Tuning a nanobody against the methyltransferase RsmD

The starting design is a 126-residue nanobody that sits along a strand of RsmD, a 16S rRNA methyltransferase from Bacillota, and reaches onto the neighboring loops and helices. All structures and outcomes here are computed predictions, untested by experiment.

Target sequence: MRVITGKARGRKLKDCPRKEVRPTSQRAKEGIFNKIGPFLEGKVFLDLFAGSGNIGIEAISRGAELCIFIEKNSECVKIIYENLKNTGLNDFARVYRMDVRKGLKEVHKEKILLDYIFMDPPYFKNFYVPVIEKINNYSLLKEKGILVVEHYKSIDLPEKINSLVKGEVKKYGDSWVTYYFKS

Starting nanobody: EVQLVESGGGLVQAGDSLRLSCTASGRTSSIIGTAWFRQAPGKEREFVSVIRKSGGSTDYADSVRGRFSISADSAKNTVYLQMNSLKPEDTAVYYCAVLHVYLDDPEEFGPFASHWGQGTQVTVSS

Predicted starting complex, target first:
Amino acid sequence: MRVITGKARGRKLKDCPRKEVRPTSQRAKEGIFNKIGPFLEGKVFLDLFAGSGNIGIEAISRGAELCIFIEKNSECVKIIYENLKNTGLNDFARVYRMDVRKGLKEVHKEKILLDYIFMDPPYFKNFYVPVIEKINNYSLLKEKGILVVEHYKSIDLPEKINSLVKGEVKKYGDSWVTYYFKS
Amino acid sequence: EVQLVESGGGLVQAGDSLRLSCTASGRTSSIIGTAWFRQAPGKEREFVSVIRKSGGSTDYADSVRGRFSISADSAKNTVYLQMNSLKPEDTAVYYCAVLHVYLDDPEEFGPFASHWGQGTQVTVSS
Repeated sequence: MRVITGKARGRKLKDCPRKEVRPTSQRAKEGIFNKIGPFLEGKVFLDLFAGSGNIGIEAISRGAELCIFIEKNSECVKIIYENLKNTGLNDFARVYRMDVRKGLKEVHKEKILLDYIFMDPPYFKNFYVPVIEKINNYSLLKEKGILVVEHYKSIDLPEKINSLVKGEVKKYGDSWVTYYFKS
Repeated sequence: EVQLVESGGGLVQAGDSLRLSCTASGRTSSIIGTAWFRQAPGKEREFVSVIRKSGGSTDYADSVRGRFSISADSAKNTVYLQMNSLKPEDTAVYYCAVLHVYLDDPEEFGPFASHWGQGTQVTVSS
């Protein structure tokens, strides 16, 4: 996978070798950043279930002021750090090796508000609604913030989860991207 | 683009105290913790103490627990290491390092330290 745009454009990123889920396609990544950027100067980004850090690193490359990566797997955390070092973007990143629920609690304790939150949970786990509920309950999104959920096409996400309302759904083959906004 | 400056080292006698300072400048918003390491002559660099930005939680190597205390002044981007009841075996170059990776085990911090200071010498005579 390569960085598409910005400060690290064209740099190759290592993949997480233990990630069993389908990787985010280059098409889906382009579509996400066409929707939310192309440039993210001054924005604060949260990459949940970060894997290799592909999405969060793209956000930093496009100008994000800070990206927080939450990833439980130790091998993937090492890969995120290597990718950040090799792209020269580590001073714009925080990496939390922890379960997403614990990581969201830490972000909340630090009183960090996010412009964008991305999540691509493992398929066939009941992570979607419980994690989105925590995002809402901690009030992590800024007023104009966007929650971006990548999911397999067969997963039916609710129209509303607390104050978060489903907006667009973009389809990239079997991988769909759903956008939630604050009401 | 982060720079670290240590200060406060010196020559003291056993039983004395010293306070080390580590001041960070440049882009500091992504720092999630600051750690002290030390390296005695002919030995590998070892963990001494860490303070985490979130919640201010601290941890210490067993060899210094109860004698050393780490603290932070967030407004000055400065971390202090108060070293009490110093012993000759505390003689080392002390380094501060900033962390961008949150880990539970302090022994894992070294490989993930993104920036290191130049070090400050602490010498404890008997």

Numbering is sequential along each chain, with no antibody scheme. In the binding loop CDR3, H100 and Y102 form backbone hydrogen bonds with the target's strand at V95 and R97. CDR1 lies near target D91, F92 and R94, and CDR2 reaches target E106 and E110. Each candidate adds a mutation to the running best, initially this nanobody.

Binder E108, in CDR3, forms a salt bridge with target R97. Does the E108Y variant represent an improvement in binding?

Prediction: No, a regression. The candidate cannot be placed confidently on the target, so its contacts are unknown, though losing the charge pair is a plausible cause.

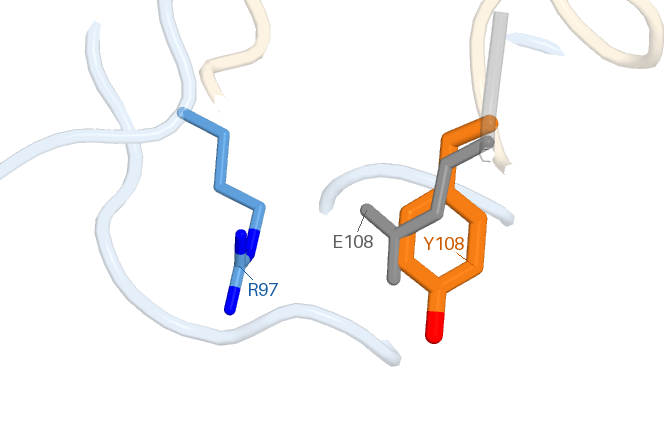
E108Y near target R97, with the old side chain in gray, the new one in orange and the target in blue. In every panel, a dashed line is a polar contact in that particular model; the text goes by what most predictions agree on, which may be fewer bonds.

Also in CDR3, F112 rests against Y81 on a target helix. Does the F112D variant gain or lose affinity?

Prediction: It loses a great deal of affinity. No reliable bound arrangement emerges. Aspartate probably suits this aromatic surface poorly, offering little packing and a charge that is costly to remove from water.

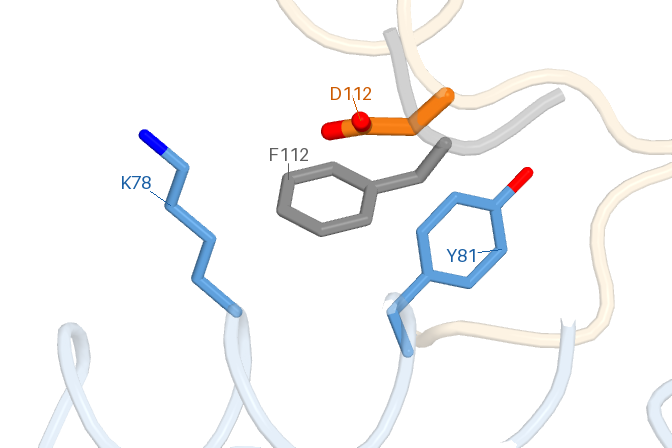
F112D beside target K78 and Y81.

In CDR1, S30 hydrogen-bonds to the backbone of target D91 and touches target F92. Does S30A strengthen, weaken or preserve binding?

Prediction: Strengthens, by this estimate. Alanine gives up the hydrogen bond but stays against F92, suggesting that a small nonpolar group fits better than a hydroxyl. S30A joins the running best.

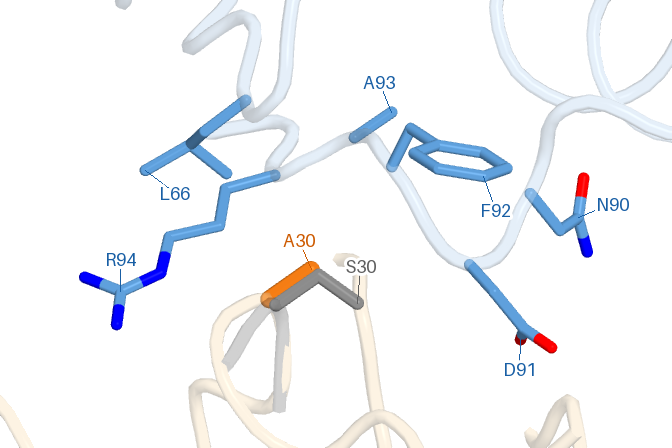
S30A with target D91, F92, A93 and R94 nearby.

Binder F112 now lies against both K78 and Y81 of the target. What's the effect of F112Y on binding?

Prediction: Positive. Tyrosine keeps both partners, so the contacts alone don't explain the gain. Unlike aspartate it preserves the ring, and its hydroxyl may suit a partly exposed site. F112Y is carried forward.

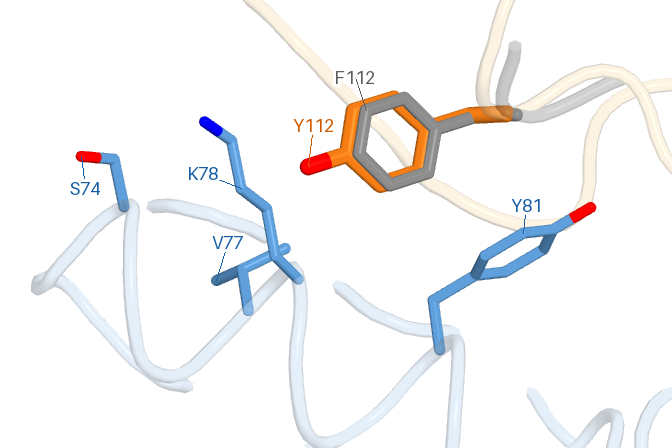
F112Y alongside target S74, V77, K78 and Y81.

Binder E108 still pairs with the positive charge of target R97. Good or bad for binding: E108L?

Prediction: Bad. Leucine only grazes R97, and binder A30 loses a backbone hydrogen bond to target R94. A hydrocarbon side chain apparently cannot replace the salt bridge.

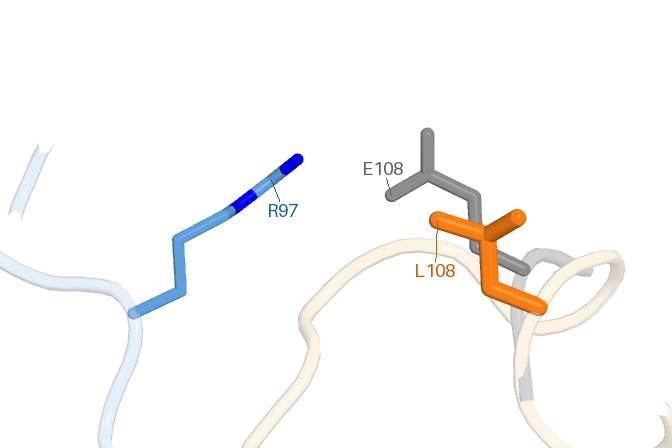
E108L next to target R97.

V101, in CDR3, nestles against target Y81 and V95. Does the V101D variant improve binding?

Prediction: No, a large regression. The modelled complex is too uncertain to read contacts from. The likely problem is a charge forced into a hydrophobic spot, right between the binder residues that pair with the target's strand.

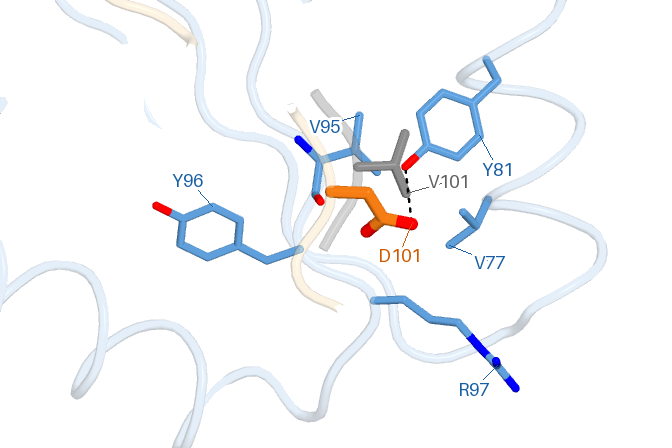
V101D among target V77, Y81, V95, Y96 and R97.

I32, in CDR1, leans on target R94 and Y96. Does the I32H variant gain or lose affinity?

Prediction: It loses affinity. Histidine keeps contact with Y96 but not R94, and binder Y112 loses touch with target K78. The flatter, more polar ring may fill this space less well than isoleucine.

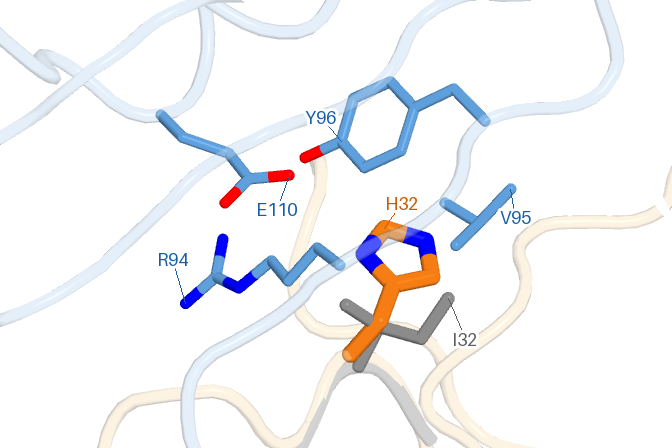
I32H with target R94, V95, Y96 and E110.

Binder A30 touches target F92, while its backbone hydrogen-bonds to target R94. Is A30H likely to strengthen, weaken or preserve binding?

Prediction: It weakens binding, by this estimate. Histidine keeps the R94 bond but trades F92 for contact with target L66 and a hydrogen bond to the backbone of target E65. Since alanine beats both serine and histidine, a compact nonpolar fit seems to matter more here than side-chain hydrogen bonding.

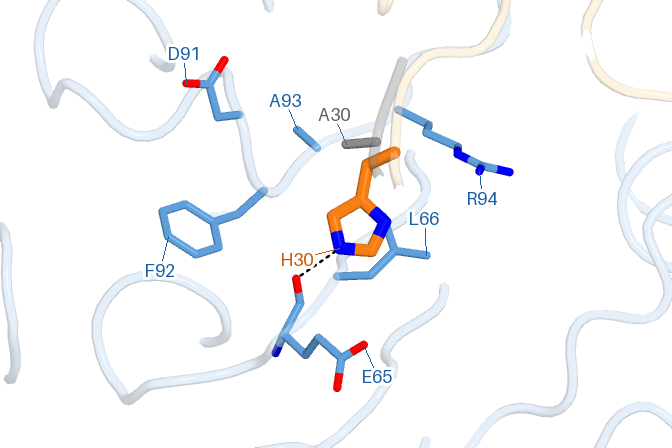
A30H near target E65, L66, F92 and R94.

In CDR3, the backbone of A113 hydrogen-bonds to target Y81. What's the effect of A113V on binding?

Prediction: Positive. Valine itself only brushes Y81, but contacts shift elsewhere. Target D91 gains a hydrogen bond from the backbone of framework residue E1 and packing from binder A30, which loses its bond to target R94. Binder H100 gains a hydrogen bond to the backbone of target N90. The benefit may be indirect, through a change in how the nanobody sits. A113V enters the running best.

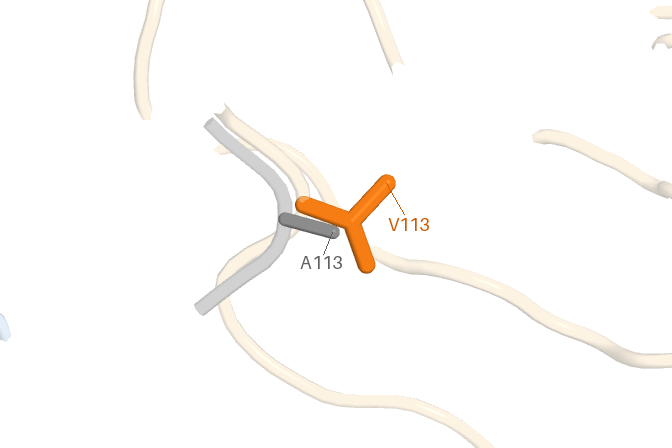
A113V, with no target residue close enough to be drawn.

S29, in CDR1, hydrogen-bonds to target R94 through its backbone. Good or bad for binding: S29F?

Prediction: Neither good nor bad. Phenylalanine retains that bond and adds contact with target E65, to no evident benefit. The backbone probably does the work here, and serine stays.

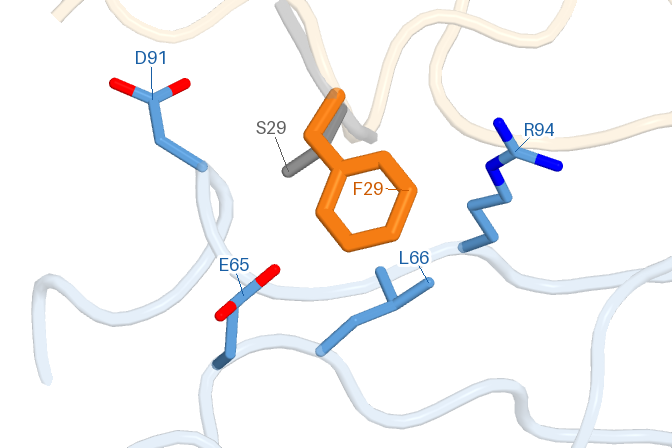
S29F with target E65, L66, D91 and R94.

R52, in CDR2, has no consistent contact with the target. Is the R52K variant an improvement in binding?

Prediction: No, a regression. Lysine forms a salt bridge with target E106, but binder S54 loses its hydrogen bond to that residue. Binder E1 and A30 also lose their contacts with target D91, while binder R27 bonds to the D91 backbone and A30 regains its bond to target R94. The new charge pair may displace more than it contributes.

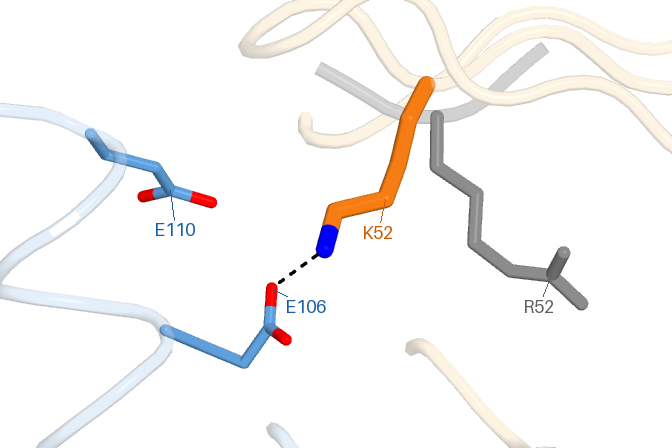
R52K near target E106 and E110.

With S30A, F112Y and A113V in place, binder E108 retains its salt bridge to target R97. Does E108Y gain or lose affinity in this setting?

Prediction: It loses affinity. Tyrosine finds no lasting contact with the target. Aromatic rings can stack on arginine, but here the charge pair seems to go uncompensated.

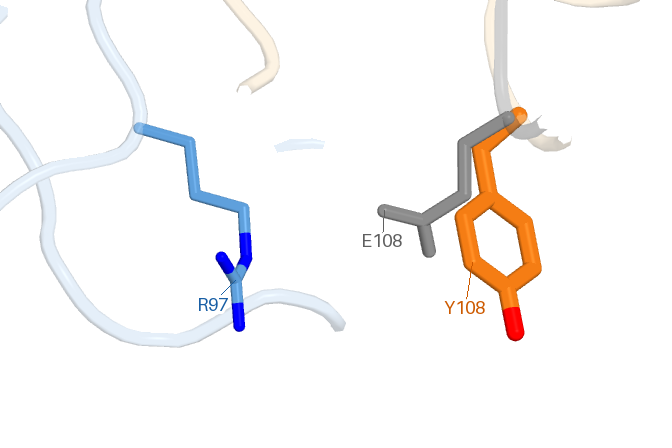
E108Y and target R97.

R27, in CDR1, lies against target D91 and F92. Would R27K strengthen, weaken or preserve binding?

Prediction: It preserves binding, by this estimate. Lysine touches the same residues, suggesting that either long, positive side chain will serve. The running best keeps arginine.

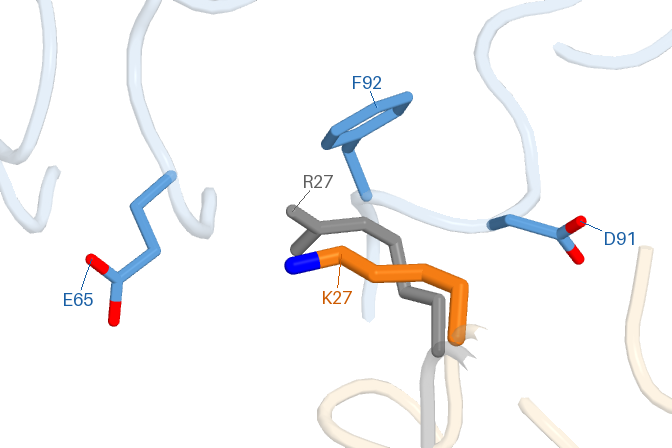
R27K beside target E65, D91 and F92.

P111, in CDR3, makes only glancing contact with target Y81. What's the effect of P111F on binding?

Prediction: Neutral. Phenylalanine settles against target K78 and Y81, and its backbone hydrogen-bonds to Y81, but binder V101 loses its own Y81 contact. The changes may cancel out, and proline remains.

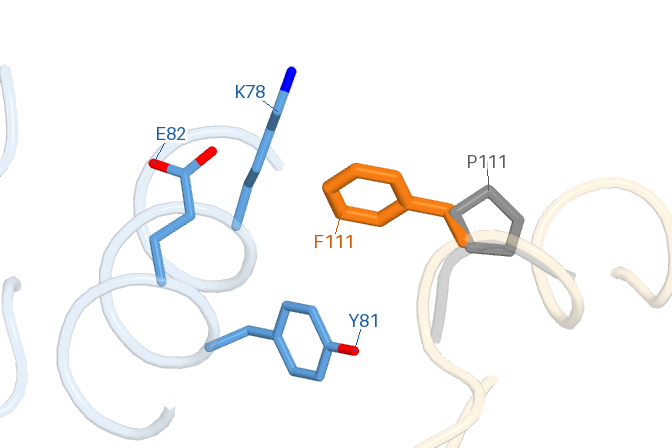
P111F alongside target K78, Y81 and E82.

Binder Y102 pairs backbone to backbone with target V95 and R97, while its ring covers target Y96 and M98. Good or bad for binding: Y102L?

Prediction: Bad. Leucine keeps those partners, and binder Y112 picks up target V77. However, binder E1 and A30 lose their contacts with target D91, and binder H100 its bond to target N90. The aromatic ring may help position the wider interface.

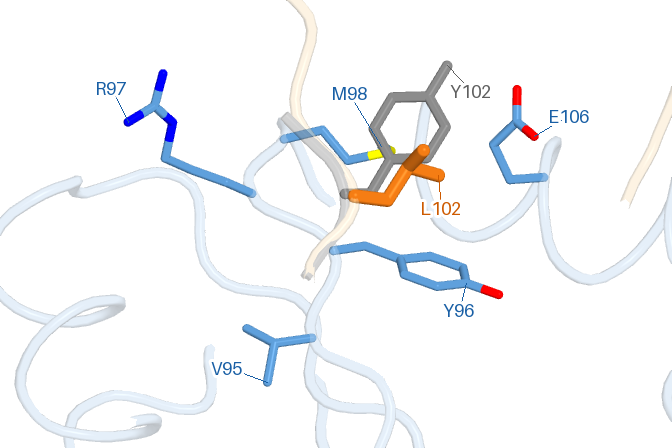
Y102L with target V95, Y96, R97 and M98.

E108Q swaps the binder carboxylate that pairs with target R97 for an amide of similar size. Does this variant improve binding?

Prediction: No, a regression. Glutamine hydrogen-bonds to R97 in place of the salt bridge, and binder E1 loses its backbone bond to target D91, leaving those like charges close together. With tyrosine and leucine also falling short, the negative charge at 108 appears to be what counts.

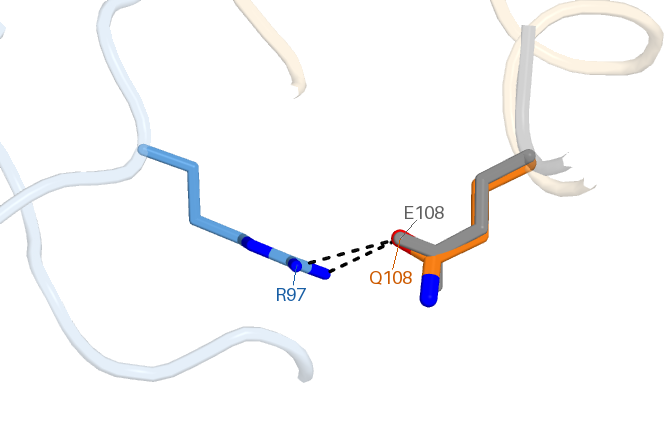
E108Q beside target R97.

L103, in CDR3, presses against target R97. Does the L103T variant gain or lose affinity?

Prediction: It loses affinity. Threonine hydrogen-bonds to R97 instead, and binder A30 loses contact with target D91. Leucine's broader packing against the arginine is probably worth more than the new polar contact.

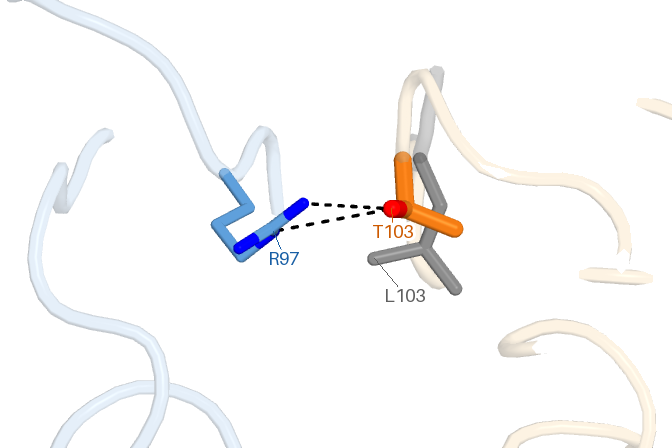
L103T next to target R97.

The best design overall carries S30A, F112Y and A113V. It is predicted to bind far better than the starting nanobody, with a confidently modelled interface.

Final nanobody: EVQLVESGGGLVQAGDSLRLSCTASGRTSAIIGTAWFRQAPGKEREFVSVIRKSGGSTDYADSVRGRFSISADSAKNTVYLQMNSLKPEDTAVYYCAVLHVYLDDPEEFGPYVSHWGQGTQVTVSS

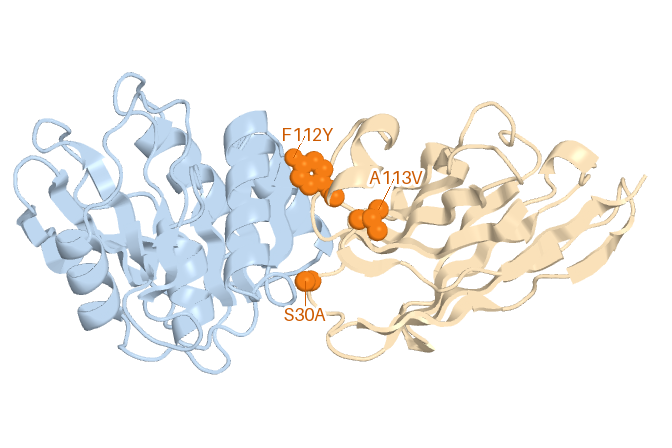
The whole final complex, with the target in pale blue, the binder in pale orange and the side chains changed by S30A, F112Y and A113V as orange spheres.

For this target, the predictions favor a CDR3 that pairs its backbone with the strand at V95 and R97 and surrounds that pairing with well-matched side chains. On the binder, that means hydrophobic valine at 101, an aromatic ring at 102, and leucine at 103 with negatively charged glutamate at 108 to engage target R97. Tyrosine is preferred at 112, against target K78 and Y81, and valine at 113, perhaps for its effect on the overall fit. The final model also has a salt bridge from binder D104 to target K102, which no candidate tests.

In CDR1, the predictions favor small, nonpolar alanine at 30 and isoleucine at 32, while tolerating lysine at 27 and phenylalanine at 29. They argue most strongly against putting aspartate at binder positions 101 or 112, beside target Y81, and consistently against removing the charge at 108. They also discourage adding polar contacts at the expense of existing ones: a new hydrogen bond or salt bridge at 30, 52 or 103 comes with weaker predicted binding.